# A helical minibinder against the TRM61 methyltransferase subunit

## The starting design

The starting design is a 79-residue helical minibinder. Its target is a protein from an unclassified Candidatus Micrarchaeota organism, annotated as containing the C-terminal domain of the tRNA (adenine(58)-N(1))-methyltransferase catalytic subunit TRM61. All structures and binding effects described here are computed, and none is measured.

Target sequence: MFPQGFHRKLKRGPAVVLPKDLGSVLARAGLQHGDVVLDAGAGSGWAAIAWGLAVAPNGRVHSFERRPEFADLAEGNVRRAGLEGVVKIVRGSAFKGFKGEADFVFLDCGDSNKLVKRAATRMKQGGLLVGYTPHSEQMRAFVNAGLKAGLVLEECVENMERQWLVREQGCRPVNIGLIHTAFLIFMRKPAVAVPAASKAAQPTA

Starting binder sequence: SNEEELFESWMAALAEDLKSLTPEKQEQVRETMQRIFDIMMDEVREFASGEEEKAEYRELLRGYFRVPALTLIKRLRNE

Structure prediction before any mutation:
């Protein structure tokens, strides 16, 4: 069972990051109060809301969405959640107009490998980039782009979740949790010791 | 309502984690998650049409409820 079919069963719902993968990312990202997050491929905004809850109240999430109908949906969801002060849905091309540096970047869109360099230039030293790609060729391209941009590969994983039916008479697995959904790619911008004077002279991205 | 019972069921799964927080912080989590839950139920009604599809979508959204709720609780515990 391939997860791409799930979102096609829904009337007009966007494709979503499955909870097993969202949890895996949150466990590794170590998001803290005050962190700055970039997110591309906002969809319904649920991942952006999850980041927002982790970094609130002083953090910021900039979640980019090119498709107007999904940007409208995500923005409405953020407003109703009371997270407008933390999460901003940005309409248009990923990271265009962003000023500053991000602690964490999450890429969940069809051309994410083409955004890797753009993400890397906007990351703090020590920051984390995560890619969510359905195909191994996209994973390879994502990693290669990250390495070329000076990032270090930490992990590539698939998360497989198997639910179990537990009853008095016995246990058996439920088959739904065995399927591949996507590759998670974790890449780090290495920490570099920088003399204080050169920090003051660094160009903005 | 069935949605009220569902919300209470989803919150009940957080009961042990919530015990680590002051009552004020527990209420803060509850109020935040109630708003998110209501949005989720509106989205289920908008994007799912049969009872089977609605049940599947609720189960997906439960993960988006539970995972960030646990993250919020952990953060508030450390304040």

The binder meets the target with helices 2 and 3. On helix 2, I39, M40 and E43 gather around target W46, D42 forms a salt bridge with target R80, and F47 lies against target R12, G13 and L73. On helix 3, Y64 fits among target V16, V17, L22 and W46. Further along, binder P68 meets target A50, and binder R75 hydrogen-bonds to the backbone of target L53 and A56.

Each mutant is compared with its parent, the best design up to that point.

## Around target W46 and the R12–G13 loop

With L61→H in helix 3, predicted affinity decreases. The leucine only grazes target W46, whereas the histidine rests against it, and the salt bridge from binder E56 to target K9 disappears. The cost may come from that loss or from placing a polar ring in largely nonpolar surroundings. The parent is kept.

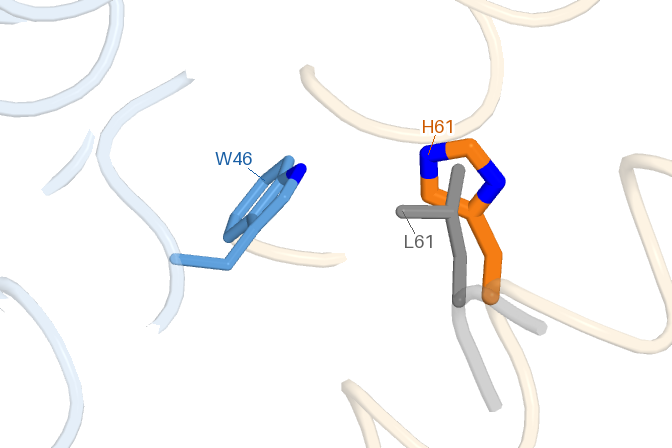
Binder L61→H beside target W46, with the old side chain in gray, the new one in orange and the target residue in blue. Dashes in these pictures mark polar contacts in a single prediction; the text counts only contacts that most of the models share.

The double mutant T32→L/F47→N shows a large decrease in predicted affinity and is dropped. In the parent, T32 just reaches target L53, while F47 contacts target R12, G13 and L73 and shares a backbone hydrogen bond with target K11. The mutant cannot be placed reliably on the target. Replacing an aromatic ring with a small amide plausibly removes useful packing, but either substitution could be responsible.

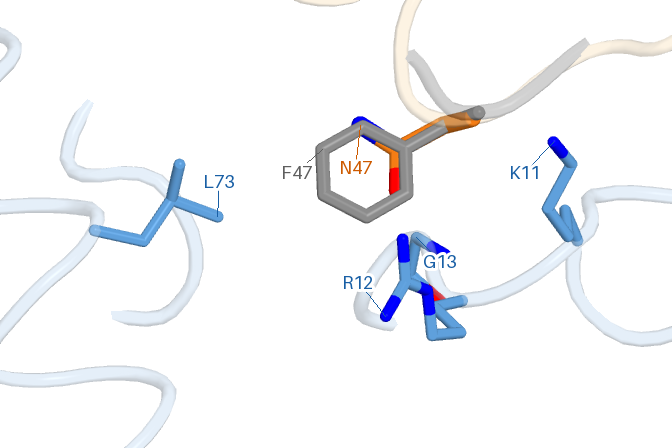
Binder F47→N, overlaid on the parent's pose, with target K11, R12, G13 and L73.

P68→M increases predicted affinity greatly, and this mutant becomes the parent. Where the proline meets target A50, the methionine extends to target W46, I49 and L53. Its long, flexible side chain probably fills this hydrophobic patch better, and removing a proline may also steady helix 3. The predicted gain comes despite losses elsewhere, including the hydrogen bond from binder E43 to target W46.

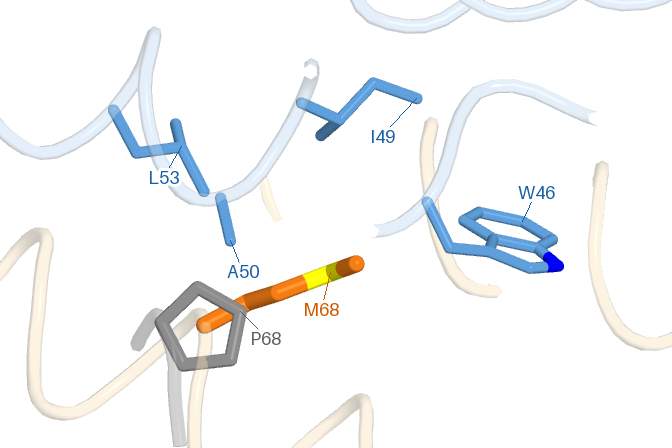
Binder P68→M among target W46, I49, A50 and L53.

## Helix 3 along target L22 and L53

L72→Y/N78→R leaves predicted affinity about the same, and the parent stands. Tyrosine leans on target L53 as leucine does, so the larger ring finds no new partner. At binder position 78, asparagine has no lasting contact and arginine only brushes target Q32.

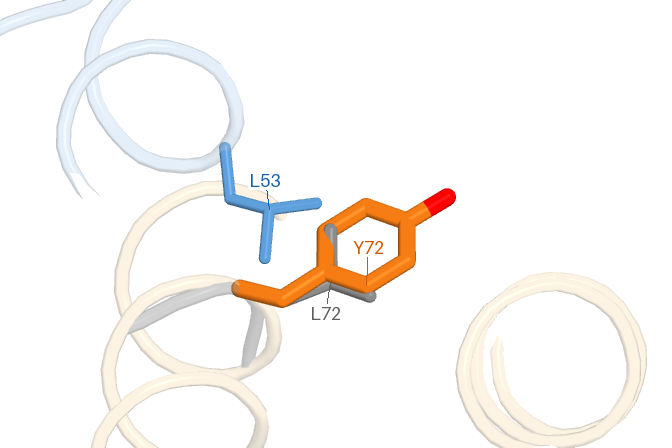
Binder L72→Y next to target L53.

For Y64→F/T71→V, predicted affinity is essentially unchanged, and neither substitution is kept. Phenylalanine gives up the hydrogen bond to the backbone of target V17 but stays seated among target V16, V17, P19, L22 and W46. Valine retains the threonine's contacts with target L53 and A54 and adds target L26. The ring at binder position 64 appears to matter more than its hydroxyl, although the valine could be masking a loss.

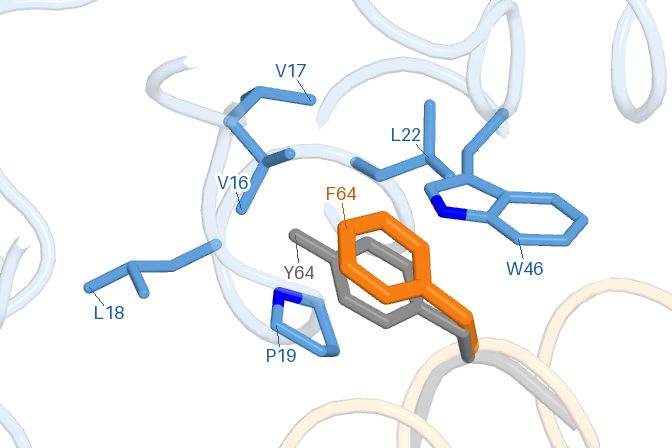
Binder Y64→F with target V16, V17, L18, P19, L22 and W46.

## The flanks near target L10 and L53

Predicted affinity holds level with I36→L/F47→M, which is not carried forward. Binder I36 lightly touches target W46, I49, L53 and A81, and leucine settles against A81. In this parent, F47 only skims target L10, while methionine meets target G13. The ring's already reduced contact may explain why it can be replaced here.

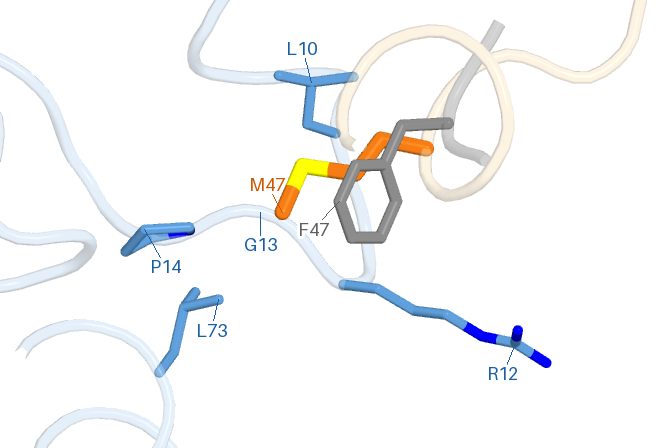
Binder F47→M near target L10, R12, G13, P14 and L73.

S9→E/Y57→K has no appreciable effect on predicted affinity, so the parent remains. Binder position 9, on helix 1, has no persistent target contact with either side chain. Binder Y57 lies against target F6 and L10, and lysine loses those contacts, which suggests that they contribute little.

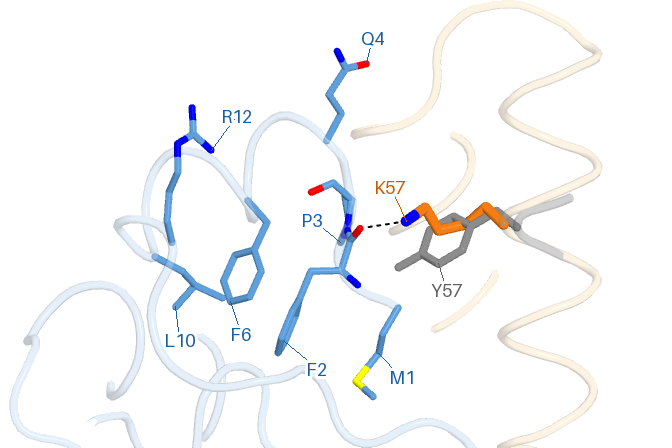
Binder Y57→K with the target's N-terminal residues, including F6 and L10.

L72→K gives about the same predicted affinity as the parent and is set aside. Contact with target L53 becomes marginal, and binder R75 no longer rests on target A54. Together with the earlier tyrosine, this points to a tolerant site at binder position 72.

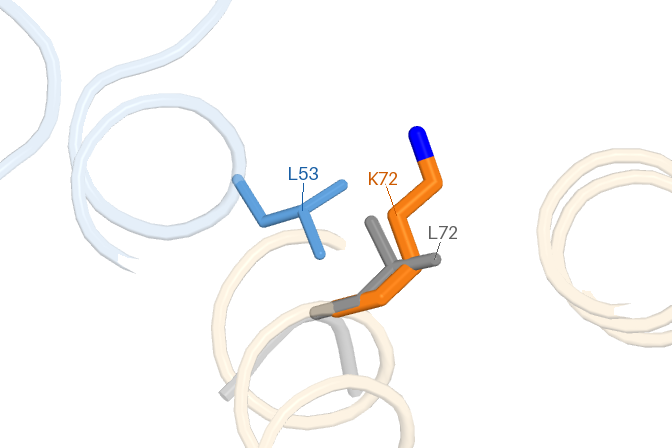
Binder L72→K beside target L53.

## Helix 2 opposite target R80 and A81

Predicted affinity increases with I39→A/R58→Y, and both substitutions pass into the new parent. Binder I39 contacts target W46, N77, R80 and A81, of which alanine keeps only R80. Nearby, binder I36 closes onto target A81, binder E43 gains a hydrogen bond to target S44, and binder R35 moves its hydrogen bond from the backbone of target A81 to that of R80.

A smaller side chain may let helix 2 seat more comfortably. Binder position 58 makes no stable target contact before or after, but it could act through the binder's own fold, so the gain cannot be assigned to either substitution alone.

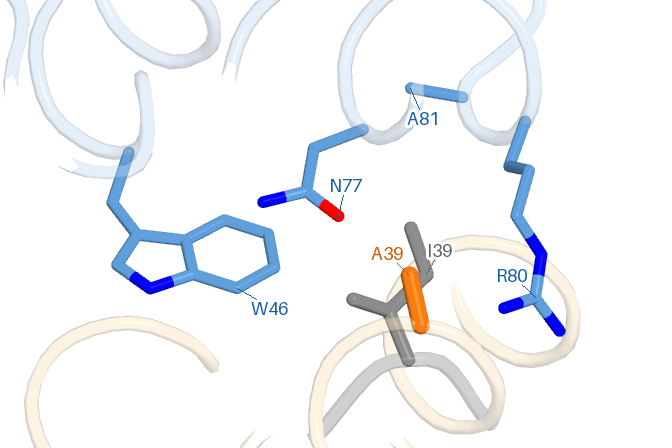
Binder I39→A facing target W46, N77, R80 and A81.

After D42→A, predicted affinity stays roughly where it was, and the aspartate is retained. The salt bridge to target R80 gives way to a faint contact, and binder R35 and E43 lose hydrogen bonds to target R80 and W46, respectively. New packing, including binder A39 against target W46, may compensate. Surface salt bridges also often add little, because water competes for both charges.

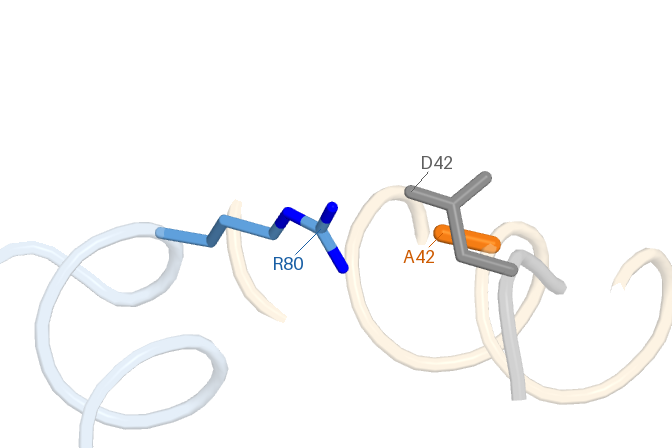
Binder D42→A opposite target R80.

I36→E/L60→N decreases predicted affinity sharply and is discarded. In the parent, I36 sits against target A81 and L60 against target P19, but the mutant yields no dependable model of the complex. Both substitutions put polar groups at nonpolar contacts, where shedding water is likely to be costly. Their separate effects are unknown.

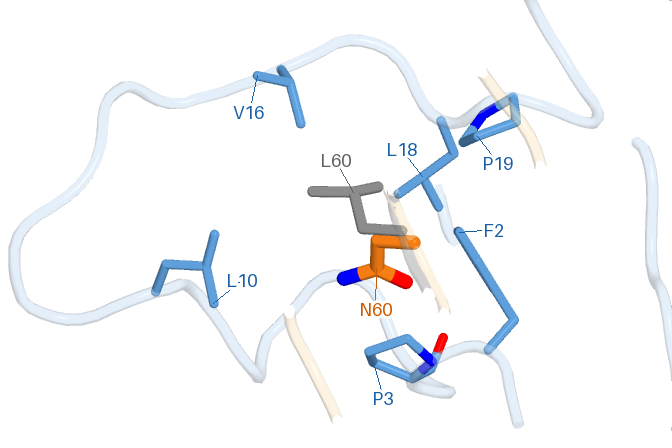
Binder L60→N, overlaid on the parent's pose, with target F2, P3, L10, V16, L18 and P19.

## The ends of helix 3 and neighboring sites

E59→Q makes little difference to predicted affinity, and the parent is unchanged. The glutamate lies against target M1, whereas the glutamine makes only glancing contact with target Q163. Neither the charge nor the contact with the target's N-terminus seems important.

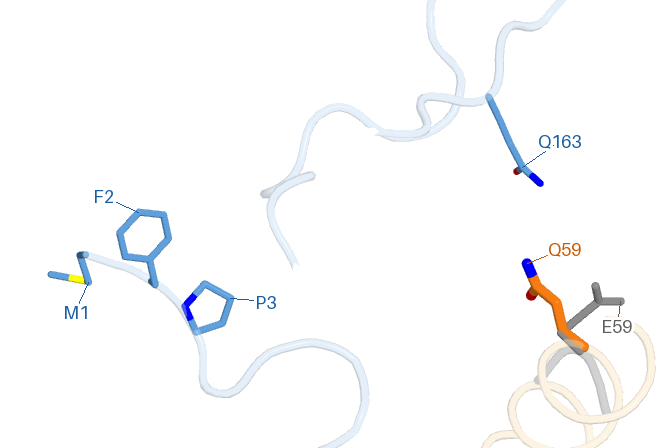
Binder E59→Q with target M1, F2, P3 and Q163.

The E53→N mutant roughly matches the parent in predicted affinity and is not adopted. Although binder E53 contacts target L10 in the starting design, it has no consistent partner in this parent. Asparagine scarcely reaches target F6, so the interface changes little.

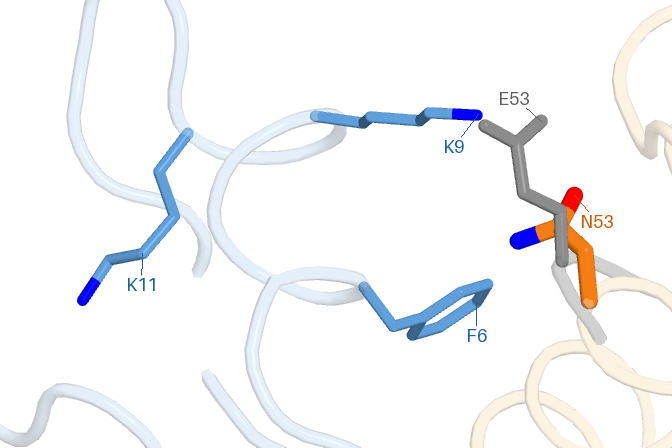
Binder E53→N near target F6, K9 and K11.

With R75→P, predicted affinity decreases, and the arginine stays. Arginine hydrogen-bonds to the backbone of target L53 and rests against target A56. Proline meets target H33 instead, and binder L72 loses its contact with target L53. Proline cannot donate a hydrogen bond and tends to distort helices, and either property could explain the result.

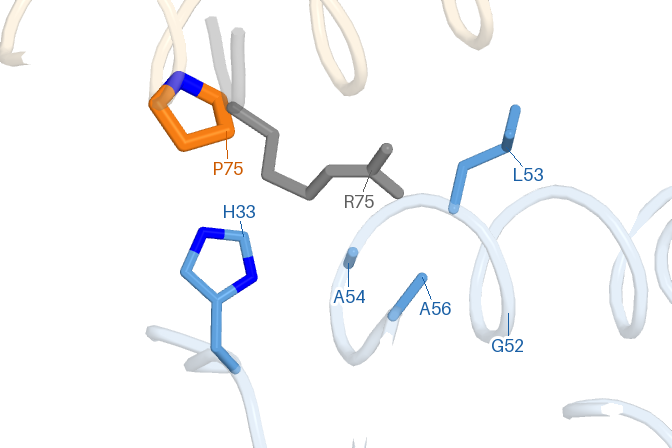
Binder R75→P with target H33, G52, L53, A54 and A56.

## Helix 1 and the site near target K9

A13→G produces no clear shift in predicted affinity and is not kept. Neither residue at this helix 1 position engages the target. Contacts appear between binder E56 and target F6 and between binder Y64 and target V17, with no evident link to the substitution.

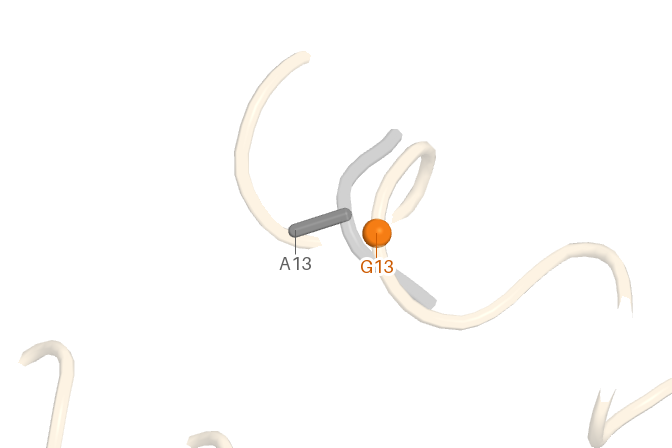
Binder A13→G, with no target residue close enough to be drawn.

E53→D leaves predicted affinity much as it is, so the parent is retained. The shorter aspartate forms a salt bridge with target K9 that the glutamate lacks. As at binder position 42, a salt bridge in the model does not necessarily bring a predicted benefit.

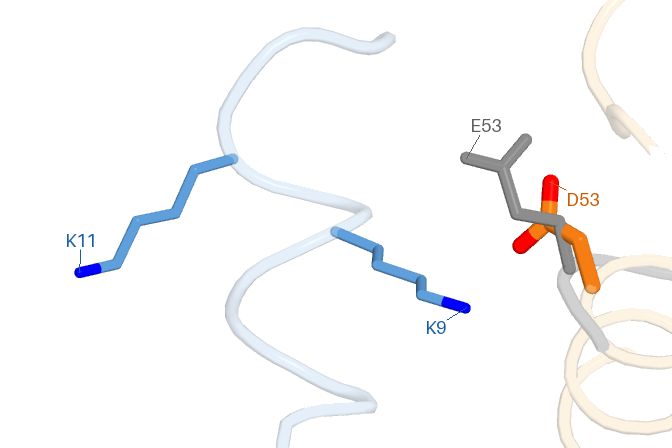
Binder E53→D beside target K9 and K11.

## The whole interface

The best design carries I39→A/R58→Y/P68→M. Its predicted affinity is far higher than that of the starting design, and its interface is modelled with confidence.

Final binder sequence: SNEEELFESWMAALAEDLKSLTPEKQEQVRETMQRIFDAMMDEVREFASGEEEKAEYYELLRGYFRVMALTLIKRLRNE

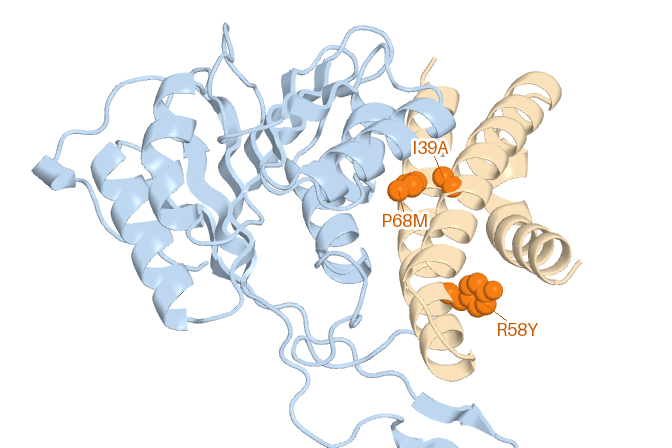
The final complex, with the target in pale blue, the binder in pale orange and the side chains that differ from the start as orange spheres.

The predictions favor a binder that covers the hydrophobic surface around target W46, I49, A50 and L53. The clearest preference is for methionine over proline at binder position 68, where a long nonpolar side chain spans that patch. Binder M40, L61 and an aromatic ring at position 64 also surround target W46, while binder I36 and L60 supply nonpolar contacts on either side. A small residue at binder position 39 is favored, at least together with Y58.

Polar contacts frame this core: binder E43 hydrogen-bonds to target S44 and W46, and binder R75 to the backbone of target L53. Binder positions 42, 53, 59 and 72 tolerate the changes tried, and individual salt bridges appear to offer little. The predictions argue against proline at binder positions 68 and 75, against histidine at 61 and, on the evidence of double mutants only, against acidic or small polar side chains in place of I36, F47 and L60.